Side-chain replacements in a minibinder against an Oceanithermus DUF3234 protein

The target was a DUF3234 domain-containing protein from Oceanithermus, possibly a single domain of the full protein. Its binding site combined an exposed strand, a neighboring helical patch and the loops around them.

Target sequence: MATDFFEAVWYVLTDPERAGEHLTLTAAEVKYALVWTSSKAALDFSREVSAARGMKVEPLHSWTLKDAFLTASEKLGATHLLIDYRPGSLQAAAAPITLARERIQHKPQNPRA

The starting minibinder, 77 residues long: SEVYVVEERRIPRYNEELGQDEDIYIDLVVRRDDETGEWYLYPQVGIRRGGHVELILLPNPREISEEEARRLIAEAQ

Predicted complex (target, then binder):
Amino acid sequence: MATDFFEAVWYVLTDPERAGEHLTLTAAEVKYALVWTSSKAALDFSREVSAARGMKVEPLHSWTLKDAFLTASEKLGATHLLIDYRPGSLQAAAAPITLARERIQHKPQNPRA
Amino acid sequence: SEVYVVEERRIPRYNEELGQDEDIYIDLVVRRDDETGEWYLYPQVGIRRGGHVELILLPNPREISEEEARRLIAEAQ
């Protein structure tokens, strides 16, 4: 069963010595923060992209952690999330950070976390 | 999808404007699109500076034949 992305655990890649610093991707003048819906997908990415090698997968299981991630991403200039991006893909699901921030603040009425 | 990094290059440098070391990573990648079966060749660029990694997506991957893709993969071993 598919889980609503905003209710699910987010997995991100971070530098273990600099909490809140992470990976961005720039395409066509838009900067994205990268989020994966499974730890395996994030780990595979870190192994397939030499610039990301050695980064650690960090789960974001609460709205507070997700909000902190969104804020840090905006400080790096990101305006969108890129979800489950795979190396070399021209397409991946995206969401504006402003939308994501609104959605994570609402607790699900039917929790699935 | 099948993703093969067929060449890697790391260019370490000191960025004097930011006062930080950085590494520029350039991968040459062969990828097969599972949905279309088409093969692509493209460079993948990232800059690692402190805890921030910025990837630059180049917009025009080059479509290649399966024969060329498999040759590149074999040569990378």

In the starting model, the binder's fourth strand paired with the target backbone at T24 and T26. Its second and third strands lay against target V49, S50 and A51 and reached the target loop at P87 and G88. All structures and binding effects described here were computed rather than measured. Each candidate carried one replacement and was compared with the parent, the best design up to that point. Below, residues belong to the binder unless assigned to the target.

Modeling suggested that, upon D27T, the binder lost affinity for the target. D27, on the second strand, had hydrogen bonded to both the side chain and the backbone of target S50. Threonine only grazed that serine, and Q44 lost its packing against target V49. The branched side chain probably could not reproduce the geometry of the carboxylate, and D27 stayed.

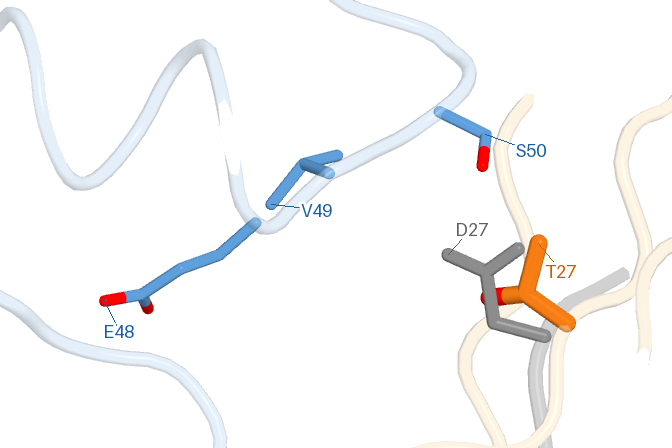
D27T beside target E48, V49 and S50, with the old side chain in gray, the new one in orange and target residues in blue. Dashes in these pictures mark polar contacts in a single prediction; the discussion ignores those that don't recur across predictions.

Binding under H52K was predicted to be preserved. On the fourth strand, H52 had hydrogen bonded to target T24 and, through its backbone, to target E21. Lysine gave up both bonds but still rested against target L76, while Q44 gained contact with target P87. The lost bonds seemed dispensable or compensated, and the parent was unchanged.

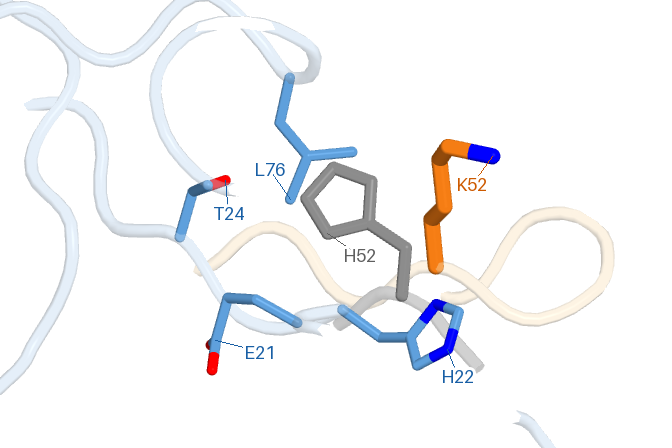
H52K with target E21, H22, T24 and L76.

S1Q had no appreciable effect on predicted binding. The serine at the binder's amino terminus had hydrogen bonded to target R86, and glutamine reached the same residue through its backbone. R31 also gained a bond to the backbone of target G88. These rearrangements brought no evident advantage, so S1 remained.

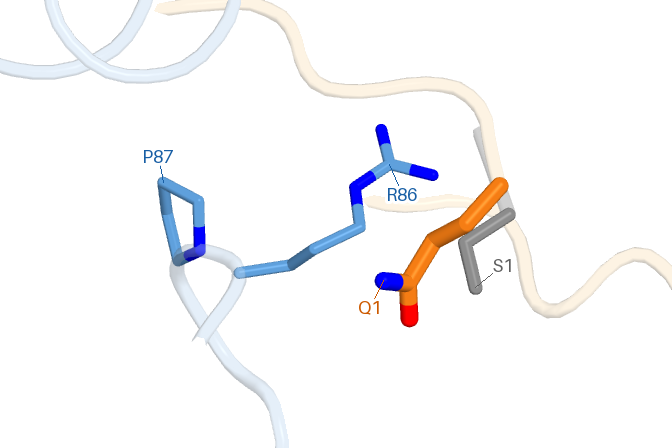
S1Q near target R86 and P87.

The computed binding call for I56V was no change. Although position 56 lay on the pairing strand, both isoleucine and valine only brushed target T26. Removing one carbon from a side chain so little involved presumably cost nothing, and the parent kept I56.

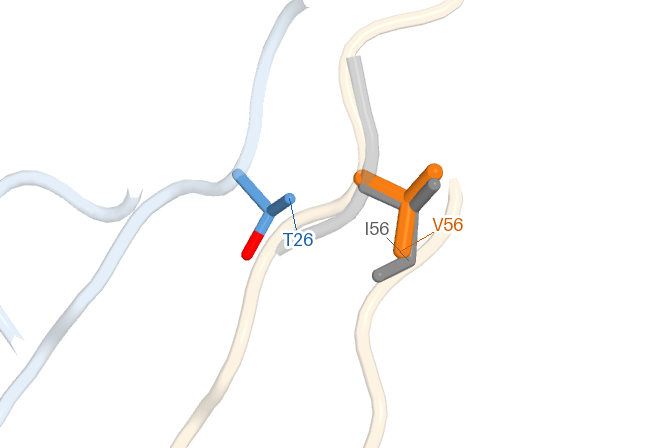
I56V next to target T26.

Modeling suggested that D27N lowered affinity. Asparagine kept a hydrogen bond to target S50 but lost the one to its backbone. An amide resembles a carboxylate in shape, yet it lacks the charge and exchanges one acceptor for a donor. Together with D27T, this suggested that holding the serine at both points mattered, and aspartate was retained.

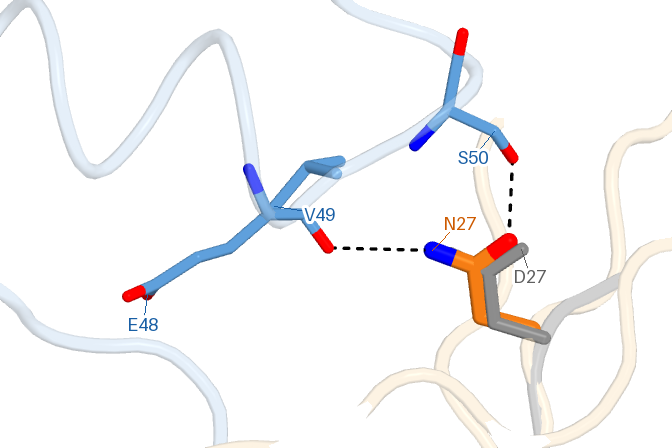
D27N with target E48, V49 and S50.

Predicted binding under V53W was severely impaired. V53 had nestled against target L23, A51 and M55 while its backbone paired with target T24. With tryptophan, the binder could not be placed reliably, leaving no new contacts to interpret. The likeliest explanation was that an indole ring overfilled a space suited to valine, and the replacement was dropped.

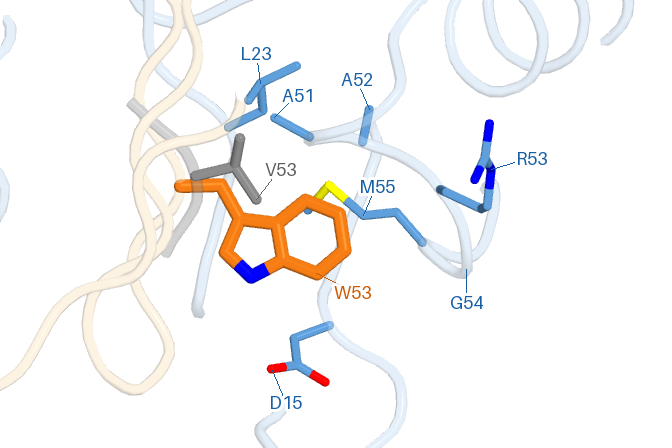
V53W among target residues including L23, A51 and M55.

Y42F was predicted to improve binding. On the third strand, tyrosine had hydrogen bonded to the backbone of target P87 and G88 and leaned on the glycine. Phenylalanine lost those bonds but packed against both residues, and V5 gained contact with target E48. A hydroxyl must shed water to enter an interface, so a plain ring may have suited this proline-glycine surface better. This candidate became the parent.

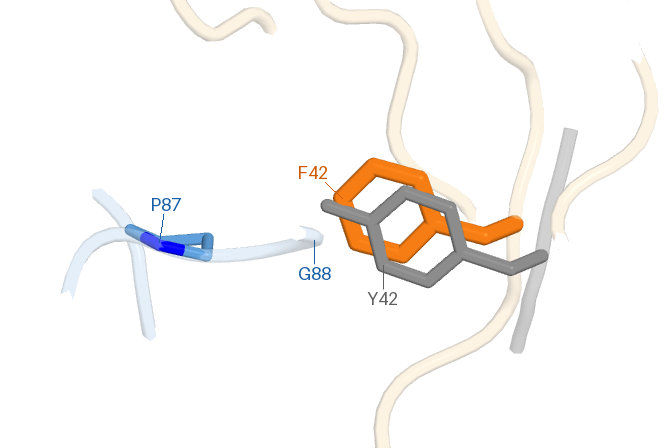
Y42F against target P87 and G88.

For R31L, the computed call was no change. R31, on the second strand, had bonded to the backbone of target P87 while sitting near the like charge of target R86. Leucine only skimmed that loop, and E8 lost a hydrogen bond to target S50. Relief from repulsion may have offset the lost bonds. The parent kept R31.

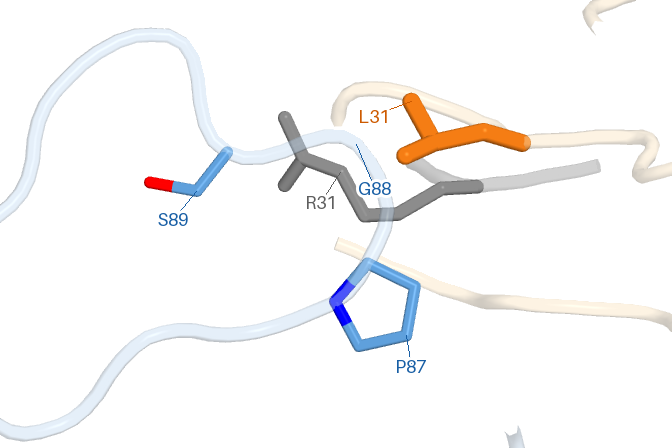
R31L beside target P87, G88 and S89.

Modeling suggested that, upon G51L, the binder gained affinity. The glycine, in the loop before the fourth strand, had made little contact. Leucine lay against target R18, G20 and E21, and its backbone hydrogen bonded to that of target H22. Added packing and longer strand pairing plausibly outweighed the loss of the bond between E8 and target S50. G51L was carried forward with Y42F.

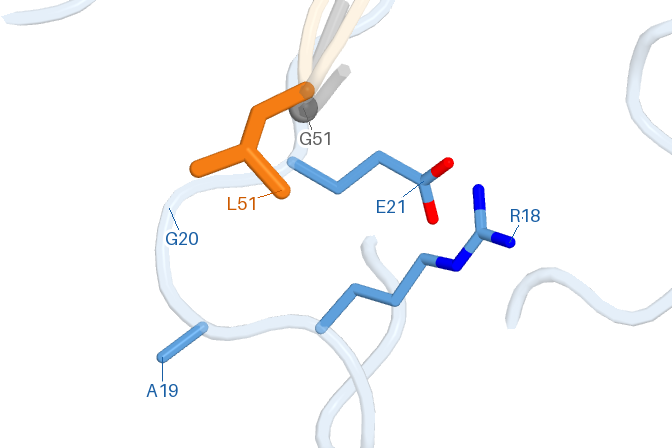
G51L with target R18, A19, G20 and E21.

Binding under P61I was predicted to improve. In the loop after the fourth strand, proline had packed against target L90. Isoleucine kept that contact and also reached target G88, so the larger hydrophobic side chain probably covered more of the same target loop that F42 engaged. The new parent carried Y42F, G51L and P61I.

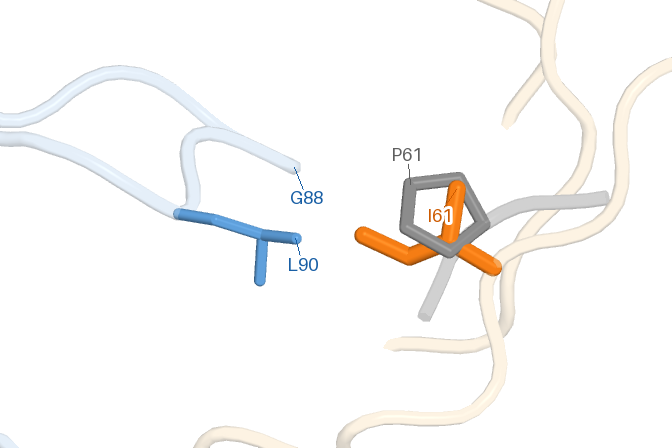
P61I next to target G88 and L90.

G46Y weakened predicted binding. The third-strand glycine had scarcely met target A51, whereas tyrosine pressed against target V49 and A51, and the binder shifted. L51 picked up contacts, but Q44 lost its bond to the backbone of target E48, and R48 lost its salt bridge to target E21 while moving away from target R18. The added packing apparently came at the expense of the overall fit, and G46 stayed.

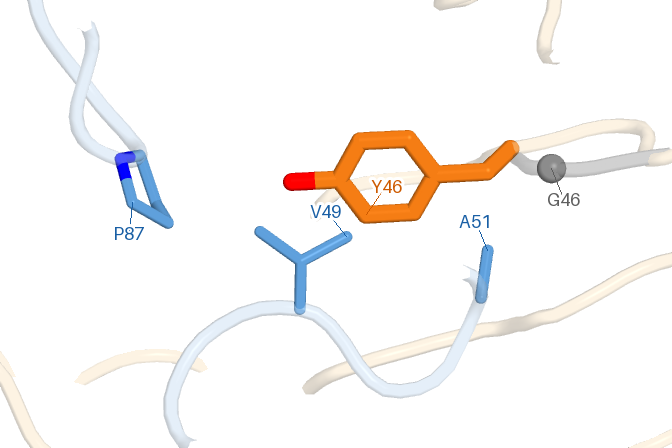
G46Y with target V49, A51 and P87.

The modeled verdict on R31K was no change in binding. In this parent, R31 made only glancing contact with target P87, G88 and S89, while lysine formed a hydrogen bond to the backbone of that proline. With leucine also tolerated, the position seemed to contribute little, and the replacement was not adopted.

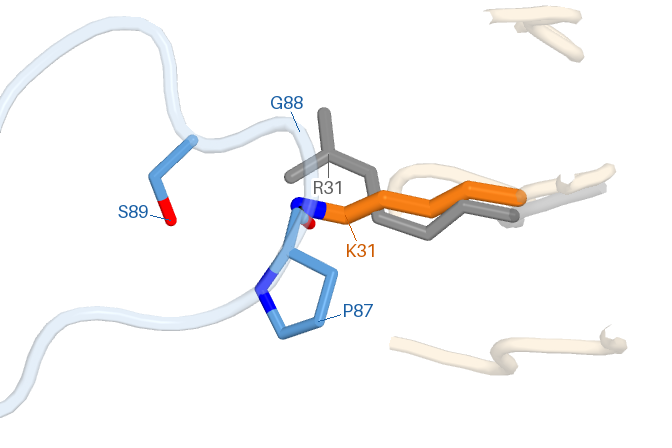
R31K near target P87, G88 and S89.

Modeling suggested a large loss of affinity upon Q44D. The third-strand glutamine had hydrogen bonded to the backbone of target E48, whereas aspartate merely grazed target P87. The salt bridge from R48 to target E21 also disappeared, as did the contacts of L51 with target G20 and H22. Aspartate is shorter and its charged side chain cannot donate a hydrogen bond, which probably made it a poor partner for this spot beside a glutamate. Q44 was kept.

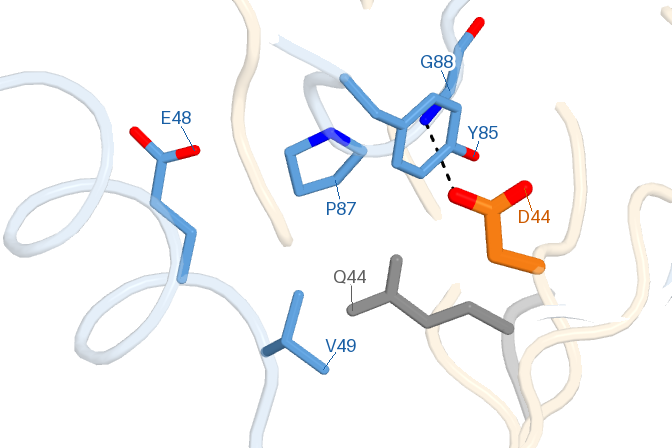
Q44D among target E48, V49, Y85, P87 and G88.

Predicted binding under E54Y was greatly impaired. E54, on the fourth strand, had hydrogen bonded to target T26. Tyrosine lost that bond and hardly reached target T24, and H52 came away from target L76. New contacts from E8 to target S50 and from V53 to target M55 evidently did not compensate. The glutamate may have braced the paired strands, and it remained in the parent.

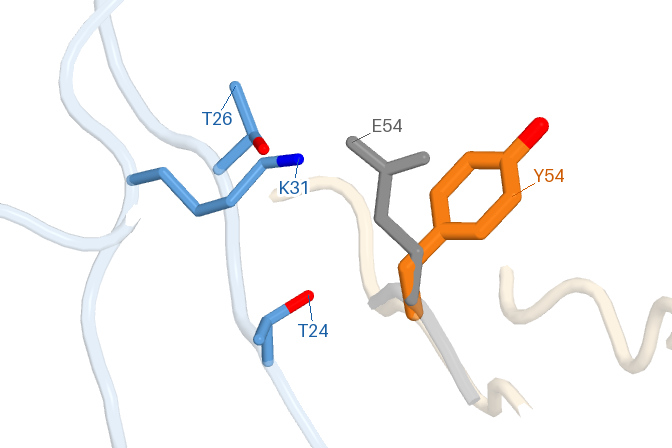
E54Y with target T24, T26 and K31.

E75L had essentially no effect on computed binding. Position 75 lay in the binder's helix, where neither glutamate nor leucine made lasting contact with the target. Even a sharp change in chemistry apparently mattered little away from the interface, and E75 was left in place.

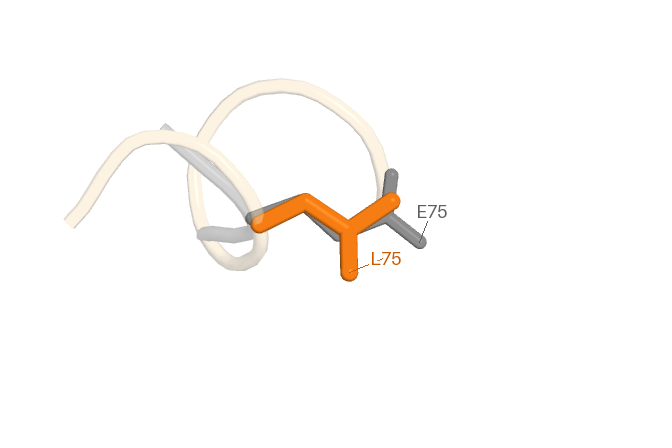
E75L, with no target residue close enough to be drawn.

The predicted binding call for G46S was a large loss. Serine added a hydrogen bond to the backbone of target A51, and L55 gained contact with target Y85. However, R48 again lost its salt bridge to target E21, and L51 left target G20. Since both serine and tyrosine did harm, the fit probably depended on having no side chain here, although the contacts did not explain why the smaller one fared worse. Glycine was retained.

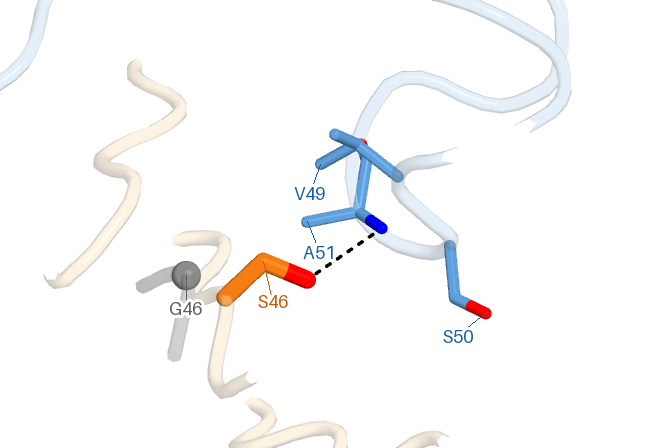
G46S beside target V49, S50 and A51.

Modeling suggested that affinity fell steeply upon L55K. L55 had sat in a hydrophobic cluster of target L23, L25, F45 and V49, with its backbone paired to target T24 and T26. The lysine variant yielded no trustworthy arrangement of the complex. Burying a charge among nonpolar side chains is costly and was the probable cause, so the parent kept L55.

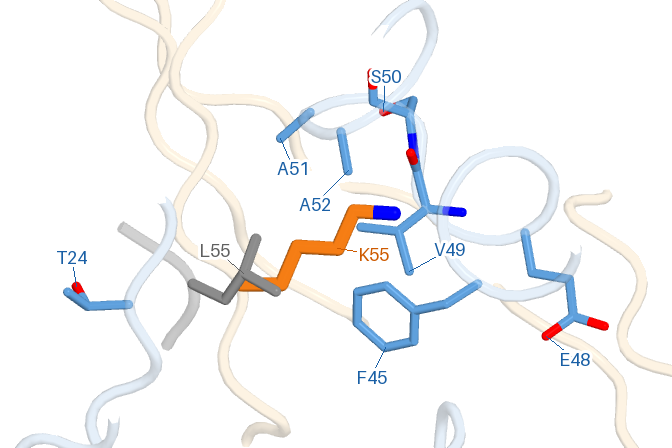
L55K laid onto the parent's pose, with target residues including T24, F45 and V49.

Binding under Y25L was predicted to be much weaker. The second-strand tyrosine had covered target S50 and A51, and with leucine the binder's placement became uncertain. A broad, flat ring may have been needed to span these small residues, a job for which leucine is shorter and differently shaped. Y25 stayed.

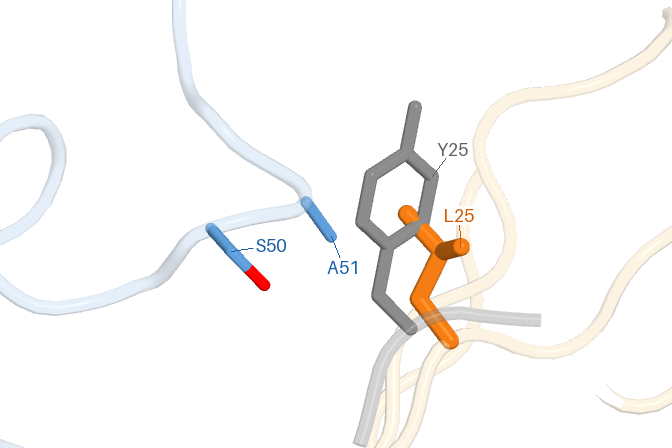
Y25L with target S50 and A51.

The best design overall combined Y42F, G51L and P61I. Its predicted binding was far better than that of the starting design, and its interface was modeled with confidence.

Final sequence: SEVYVVEERRIPRYNEELGQDEDIYIDLVVRRDDETGEWYLFPQVGIRRGLHVELILLPNIREISEEEARRLIAEAQ

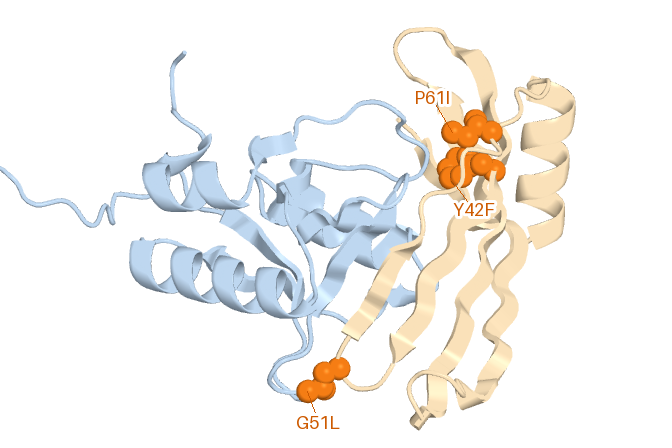
The whole final complex, with the target in pale blue, the binder in pale orange and the side chains that differ from the start as orange spheres.

Taken together, the predictions favored a binder strand paired with target H22, T24 and T26, carrying a compact valine at 53 and a nonpolar leucine at 55. Around this core they favored an aromatic ring at 25 over target S50 and A51, leucine at 51 against the target loop from R18 to E21, and phenylalanine at 42 with isoleucine at 61 on the target loop from P87 to L90. The preferred polar partners were aspartate at 27 for target S50, glutamine at 44 for the backbone of target E48, and glutamate at 54 for target T26.

The predictions disfavored great bulk at 53, a positive charge at 55, replacing glycine at 46, and giving up those polar partners. Several weaker candidates also lacked the salt bridge from R48 to target E21, which suggested it was worth protecting, although no replacement tested it directly. Positions 1, 31, 52, 56 and 75 tolerated the replacements tried, with no predicted gain.